# Exploring nanobody mutations against a DUF736 domain-containing protein

The target is a DUF736 domain-containing protein: MADLINFIRFNDNGTLAGNIAALDFDFDITGEELNSTNPKAPVYRLYGVSPRGRKIEVGGIWRQTNQSGEEYLQLTAATPSRAFRANLGKFPGQDDDDLMTVIPWS

The starting nanobody, numbered sequentially along its chain, is: DVQLVESGGGLVQPGGSLRLSCAASGFTFSRYHMGWFRQAPGKEREFIGAIFRGGGATYYAVSEKGRFTISRDNSKNTLYLQMNSLRPEDTAVYYCAANRSILGLYNPGSYDYWGQGTLVTVSS

Computed backbone of the complex, before any changes:
Amino acid sequence: MADLINFIRFNDNGTLAGNIAALDFDFDITGEELNSTNPKAPVYRLYGVSPRGRKIEVGGIWRQTNQSGEEYLQLTAATPSRAFRANLGKFPGQDDDDLMTVIPWS
Amino acid sequence: DVQLVESGGGLVQPGGSLRLSCAASGFTFSRYHMGWFRQAPGKEREFIGAIFRGGGATYYAVSEKGRFTISRDNSKNTLYLQMNSLRPEDTAVYYCAANRSILGLYNPGSYDYWGQGTLVTVSS
């Protein structure tokens, strides 16, 4: 887990931890389940940490459906330089459903 | 052995309320998202709603908006369904189910474990 980039790990208590990274940013994120009556709301709210250590809401994770009707998870987060978008996928080489890879759109 | 056991079903008049419980054992309850489904005679199994593993987020079928509330208590390994303003068309066998993934919560095929069901009858 040390030095992993672009990952999400779901915790038992309904929180998550992870990282998003590209050439122009690299920061750790946390998240929590979001209770909303809006079916278009994200299922998790995401937070980063400011340079002075303050917890800042940066985005969310959404359940989406592709053209084949299959569900997938999409991550969107604000970064200092740009909006970041990614899909979540299975982390290769393991069967722990709590660990997912962050696959940037580019 | 994995078990999900629903209880709290019975006969209720239209406009009434019932609270269903689902007792879980044999697996790590706090790692599973939970769903409620129902099946009326002659109909396909219908999604009611789901609750995430942490209990902090819920997802309901559009048809049940505002009448049903799902909750869970991970310290007691128990899932709940509060049903209000019951109608005759709510008559069905109600099932709880457990899904390891946050994907496909409305799809019965995505659930790993199922209860035996509890009958709810809404009639005058």

None of these binders has been made or assayed, so all structures and binding effects are predictions.

## G55H, G56L and A57N

Binder G55 grazes target E33, G56 hydrogen-bonds to it through the backbone, and A57 rests against target N35. What happens when G55H, G56L and A57N enlarge all three?

The combination is computed to be unfavorable, so the starting design remains the template for further mutations. L56 and N57 both touch the target, but position 56 loses its hydrogen bond and binder R53 its salt bridge to target D12. Added bulk may suit this CDR2 turn poorly.

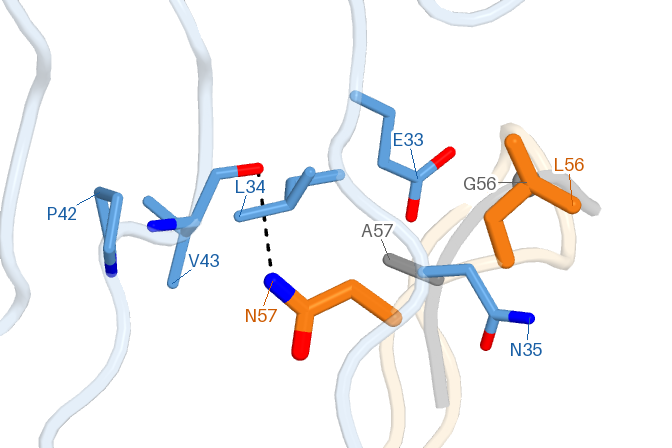
A57N and G56L near target E33, N35 and V43, with old side chains gray, new ones orange and target residues blue. Here and below, any dashes link polar atoms that lie close in one sampled model; only those that persist from model to model count as bonds in the text.

## R53K, L103I and L105I

Binder R53 forms salt bridges with target D12 and D98, L103 lies against target R63, E71, Y72 and L73, and L105 brushes R63. How do the conservative mutations R53K, L103I and L105I fare?

Together they are computed to be strongly unfavorable. No reliable binding arrangement emerges, so contacts cannot identify the cause.

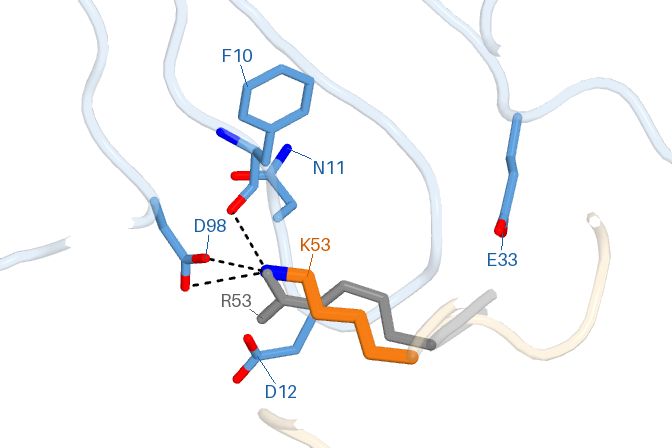
R53K beside target F10, D12 and D98.

## F52L, T58E and L103P

Binder F52 sits against target E33 and V43, T58 makes a backbone hydrogen bond to target N35, and L103 covers the patch around target L73. What follows from F52L, T58E and L103P?

This design is also computed to be highly unfavorable, with its placement uncertain. Proline might distort CDR3, but its effect is not isolated.

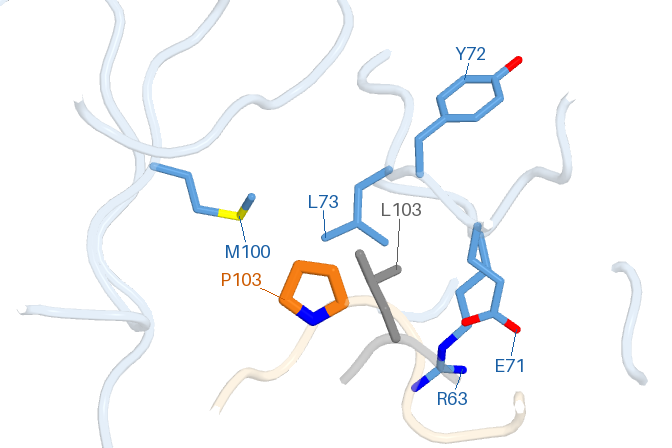
L103P with target R63, E71, Y72 and L73.

## T58I, Y59D and G104D

The backbones of binder T58 and G104 hydrogen-bond to target N35 and E71, respectively, while Y59 only skims target R63. Do T58I, Y59D and G104D help or hurt?

The trio is computed to be favorable and becomes the template. D59 forms a salt bridge with target R63, which may outweigh two apparent costs: I58 loses the N35 bond, and D104, though keeping its backbone bond, puts a negative charge beside E71.

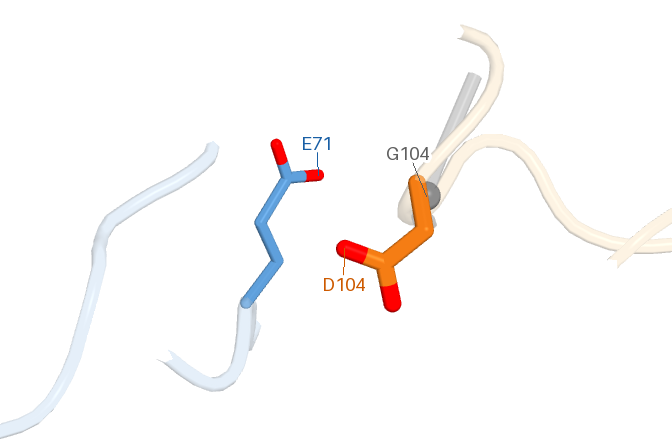
G104D next to target E71.

## T28N, F52N, G56T and R100N

Binder T28 grazes target D12, F52 and G56 meet target E33, and R100 touches target D97 while pairing with D98. What do T28N, F52N, G56T and R100N do?

Their joint effect is computed to be very unfavorable, leaving no dependable model of the complex. Removing both an aromatic ring and a positive charge is a plausible cause.

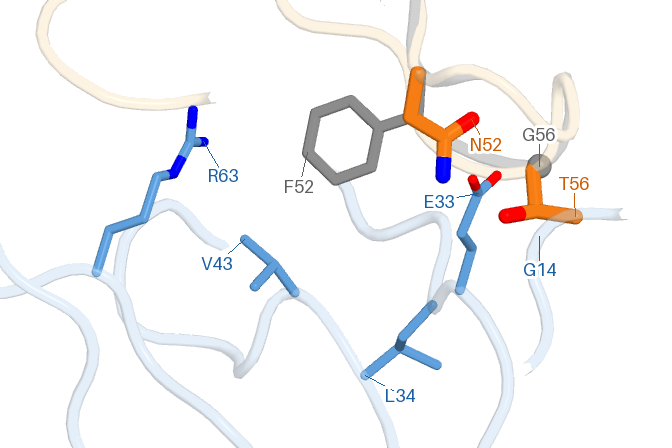
F52N and G56T, overlaid on the template's pose, near target E33, V43 and R63.

## F52Y

The ring of binder F52 lies against target E33 and V43. Does adding a hydroxyl through F52Y matter?

It does: the mutation is computed to be favorable and enters the template. Y52 keeps the packing and hydrogen-bonds to target R63, probably benefiting from both roles. Binder R53 also bonds to the target's N11 backbone and regains its D12 salt bridge, while I58 recovers the bond to target N35.

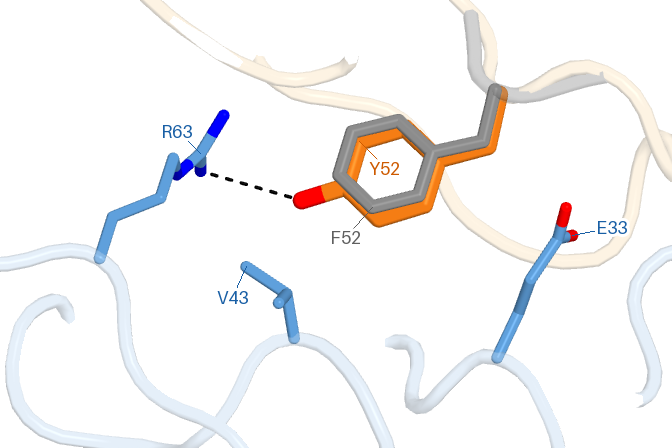
F52Y among target E33, V43 and R63.

## A57Y

Binder A57 offers target N35 only a small packing surface. What does the much larger ring of A57Y bring?

The result is computed to be roughly neutral, and the template keeps alanine. Y57 hydrogen-bonds with target E33, L34, N38 and R63 and touches S36 and V43. However, binder Y52, R53 and I58 lose polar links to target R63, D12 and N35, respectively, so gains and losses may cancel.

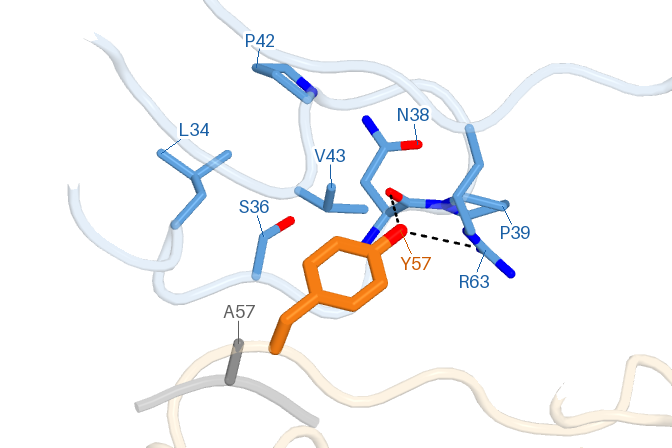
A57Y with target L34, S36, N38, V43 and R63.

## R100K

Binder R100 leans on target D97 and forms a salt bridge with D98. Is R100K, which preserves the charge, an equal exchange?

Lysine is computed to be unfavorable here, so arginine stays. K100 hardly reaches D97 and loses the bridge, suggesting that arginine's length and broad charged tip matter.

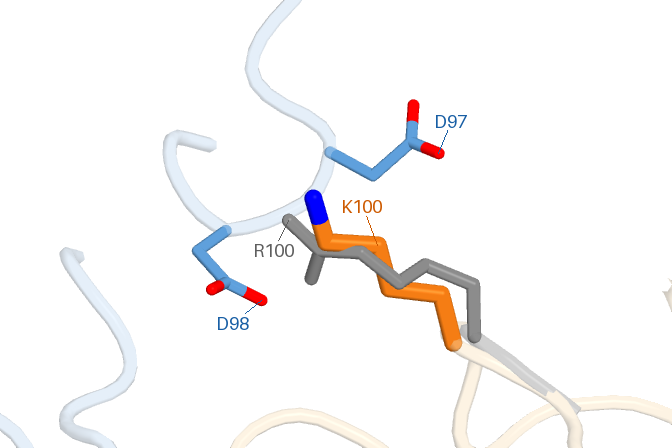
R100K beside target D97 and D98.

## S30T, I58D, L103I and L105I

Binder S30 brushes target D12, I58 bonds to target N35, and L103 and L105 sit by target R63. Where do S30T, I58D, L103I and L105I lead?

The set is computed to be strongly unfavorable, with no trustworthy placement. Both designs carrying these two isoleucines fare badly, hinting that branching near the backbone disturbs CDR3, though other mutations accompany them each time.

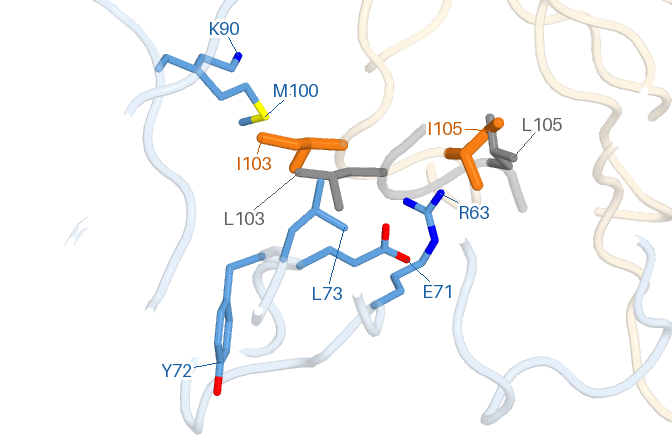
L103I and L105I near target R63, E71, L73 and M100.

## R31H, Y52F, I58K and L103Y

Binder R31 pairs with target D12, Y52 and I58 bond to target R63 and N35, and L103 lies near target L73. How does the template respond to R31H, Y52F, I58K and L103Y?

The response is computed to be very unfavorable, and the binding geometry is unresolved. Y52F removes a hydroxyl predicted to help, but the other mutations may contribute too.

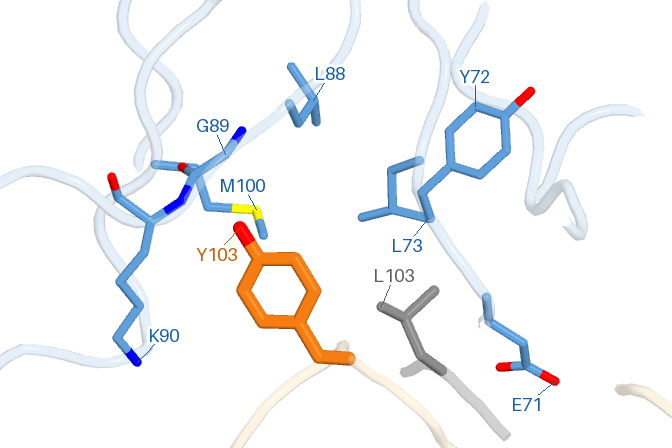
L103Y with target Y72, L73, K90 and M100.

## D104Q

Binder D104 touches target E71 and bonds to it through the backbone, bringing two acids together. What is the effect of D104Q?

Glutamine is computed to be favorable and joins the template. Q104 retains both contacts, so relief of charge repulsion is the likely explanation.

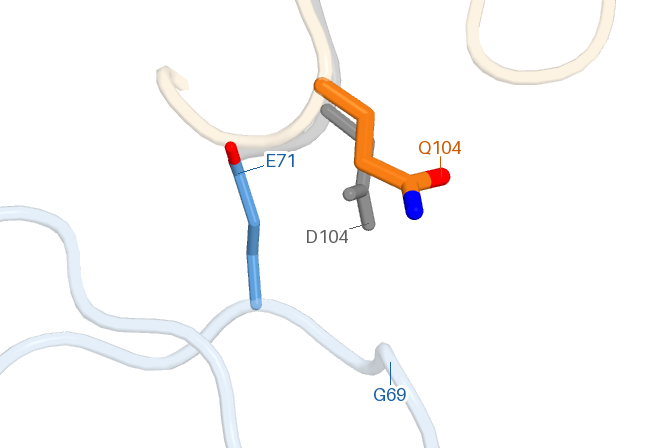
D104Q beside target G69 and E71.

## R53K, Y106S and P108E

Binder R53 engages target N11, D12 and D98, Y106 skims target E71, and P108 has no stable partner. What comes of R53K, Y106S and P108E?

This design is computed to be markedly unfavorable and is dropped. K53 holds only D98, while S106 and E108 make no lasting contact. The lost links at position 53 may matter, as may a change in loop shape without proline.

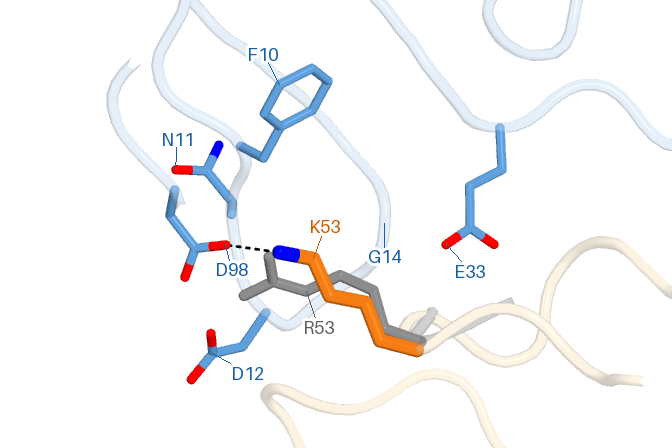
R53K near target N11, D12 and D98.

## D59Y

Binder D59 forms a salt bridge with target R63. What if D59Y restores the original tyrosine?

On its own, the reversal is computed to be strongly unfavorable, so the template is unchanged. Y59 rests on R63 and hydrogen-bonds to target E71. In this setting, that apparently cannot replace the bridge and the bonds lost elsewhere to target N11 and N35.

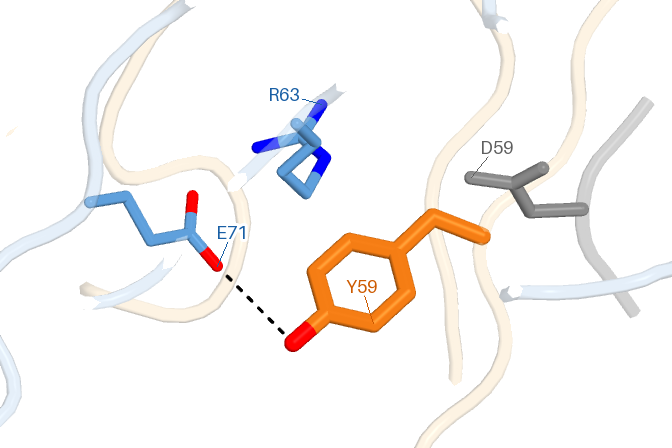
D59Y with target R63 and E71.

## Y106S

Binder Y106 makes only glancing contact with target E71. What does Y106S do alone?

It is computed to be about neutral and is not adopted. S106 has no persistent target contact, suggesting that the ring adds little.

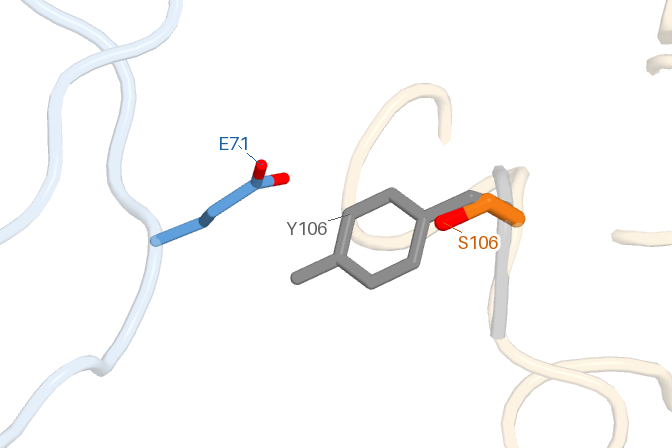
Y106S near target E71.

## H33Y, R53K, D59Y and Y106S

Binder H33 grazes target Y44, R53 engages target N11, D12 and D98, D59 pairs with target R63, and Y106 brushes target E71. How do H33Y, R53K, D59Y and Y106S behave together?

The combination is computed to be favorable and becomes the template. K53 now bridges both D12 and D98 and bonds to target F10 and E33. Y59 lies against R63 and E71, S106 hydrogen-bonds to E71, and binder G56 gains a backbone bond with target N35.

Binder Y33 only skims target F10 and Y44, so its contacts do not explain the result. It may help the loops settle differently, but no single mutation can take the credit.

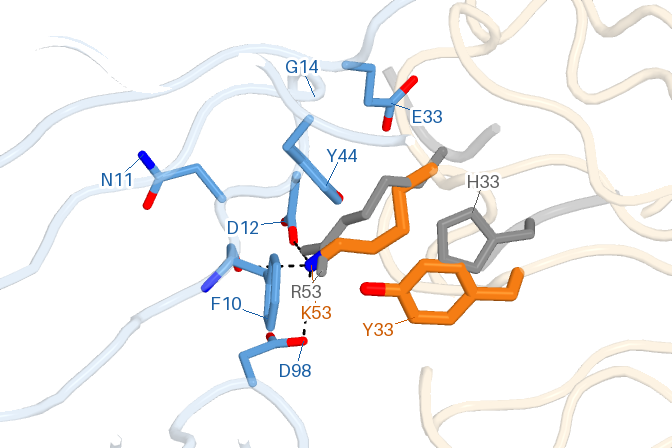
R53K and H33Y among target F10, D12, E33, Y44 and D98.

## R31K, Y33F, A57Y and N107Y

Binder R31 pairs with target D12, Y33 skims target F10 and Y44, A57 meets target E33 and V43, and N107 grazes target E71. What changes with R31K, Y33F, A57Y and N107Y?

The outcome is computed to be highly unfavorable, and the template stands. K31 keeps its bridge and Y107 stays peripheral, but F33 loses contact and Y57 retains only V43. Binder L103 and L105 also lose links to target R63, suggesting a disturbance that spreads across loops.

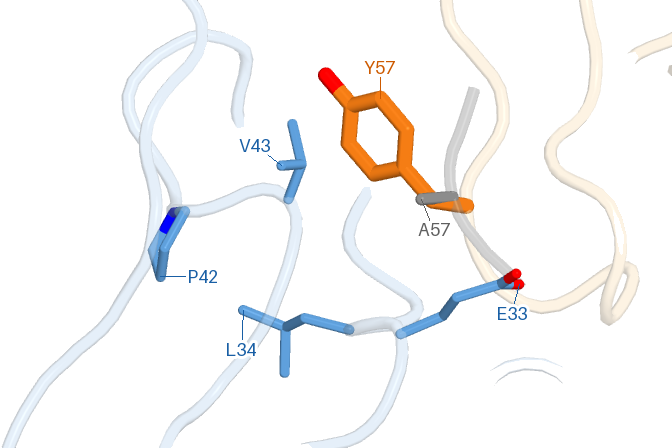
A57Y beside target E33, L34, P42 and V43.

## What the predictions favor

The best design carries H33Y, F52Y, R53K, T58I, G104Q and Y106S, with position 59 back to tyrosine: DVQLVESGGGLVQPGGSLRLSCAASGFTFSRYYMGWFRQAPGKEREFIGAIYKGGGAIYYAVSEKGRFTISRDNSKNTLYLQMNSLRPEDTAVYYCAANRSILQLSNPGSYDYWGQGTLVTVSS

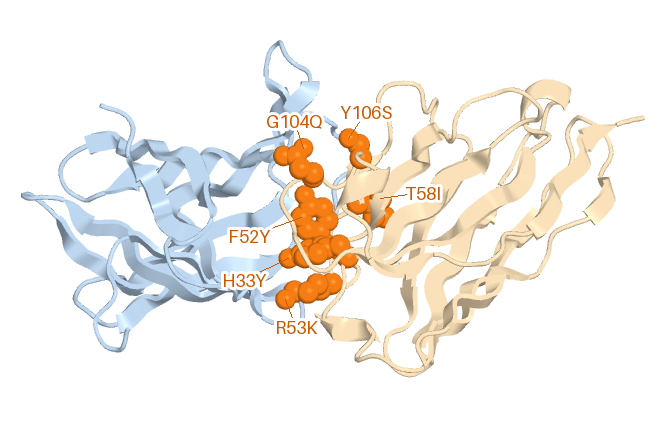
The final complex, with the target pale blue, the binder pale orange and side chains that differ from the start as orange spheres.

This design is computed to be far more favorable than the start, with a confidently modelled interface. The predictions favor positive side chains at binder positions 31, 53 and 100, facing target D12 and D98, with arginine preferred at 100. They favor tyrosine at 52, which combines packing with a bond to target R63, and small residues at 54–57, whose backbones engage target E33 and N35. In CDR3, they favor retaining hydrophobic I102, L103 and L105, with neutral glutamine at 104 beside target E71.

The same predictions discourage an acid at 104, enlarging 55–57 together and, less certainly, replacing L103, which is never changed alone. Binder positions 53 and 59 depend on their surroundings: K53 and the return to Y59 are favored only in the design that also brings Y33 and S106, so these four are best kept together.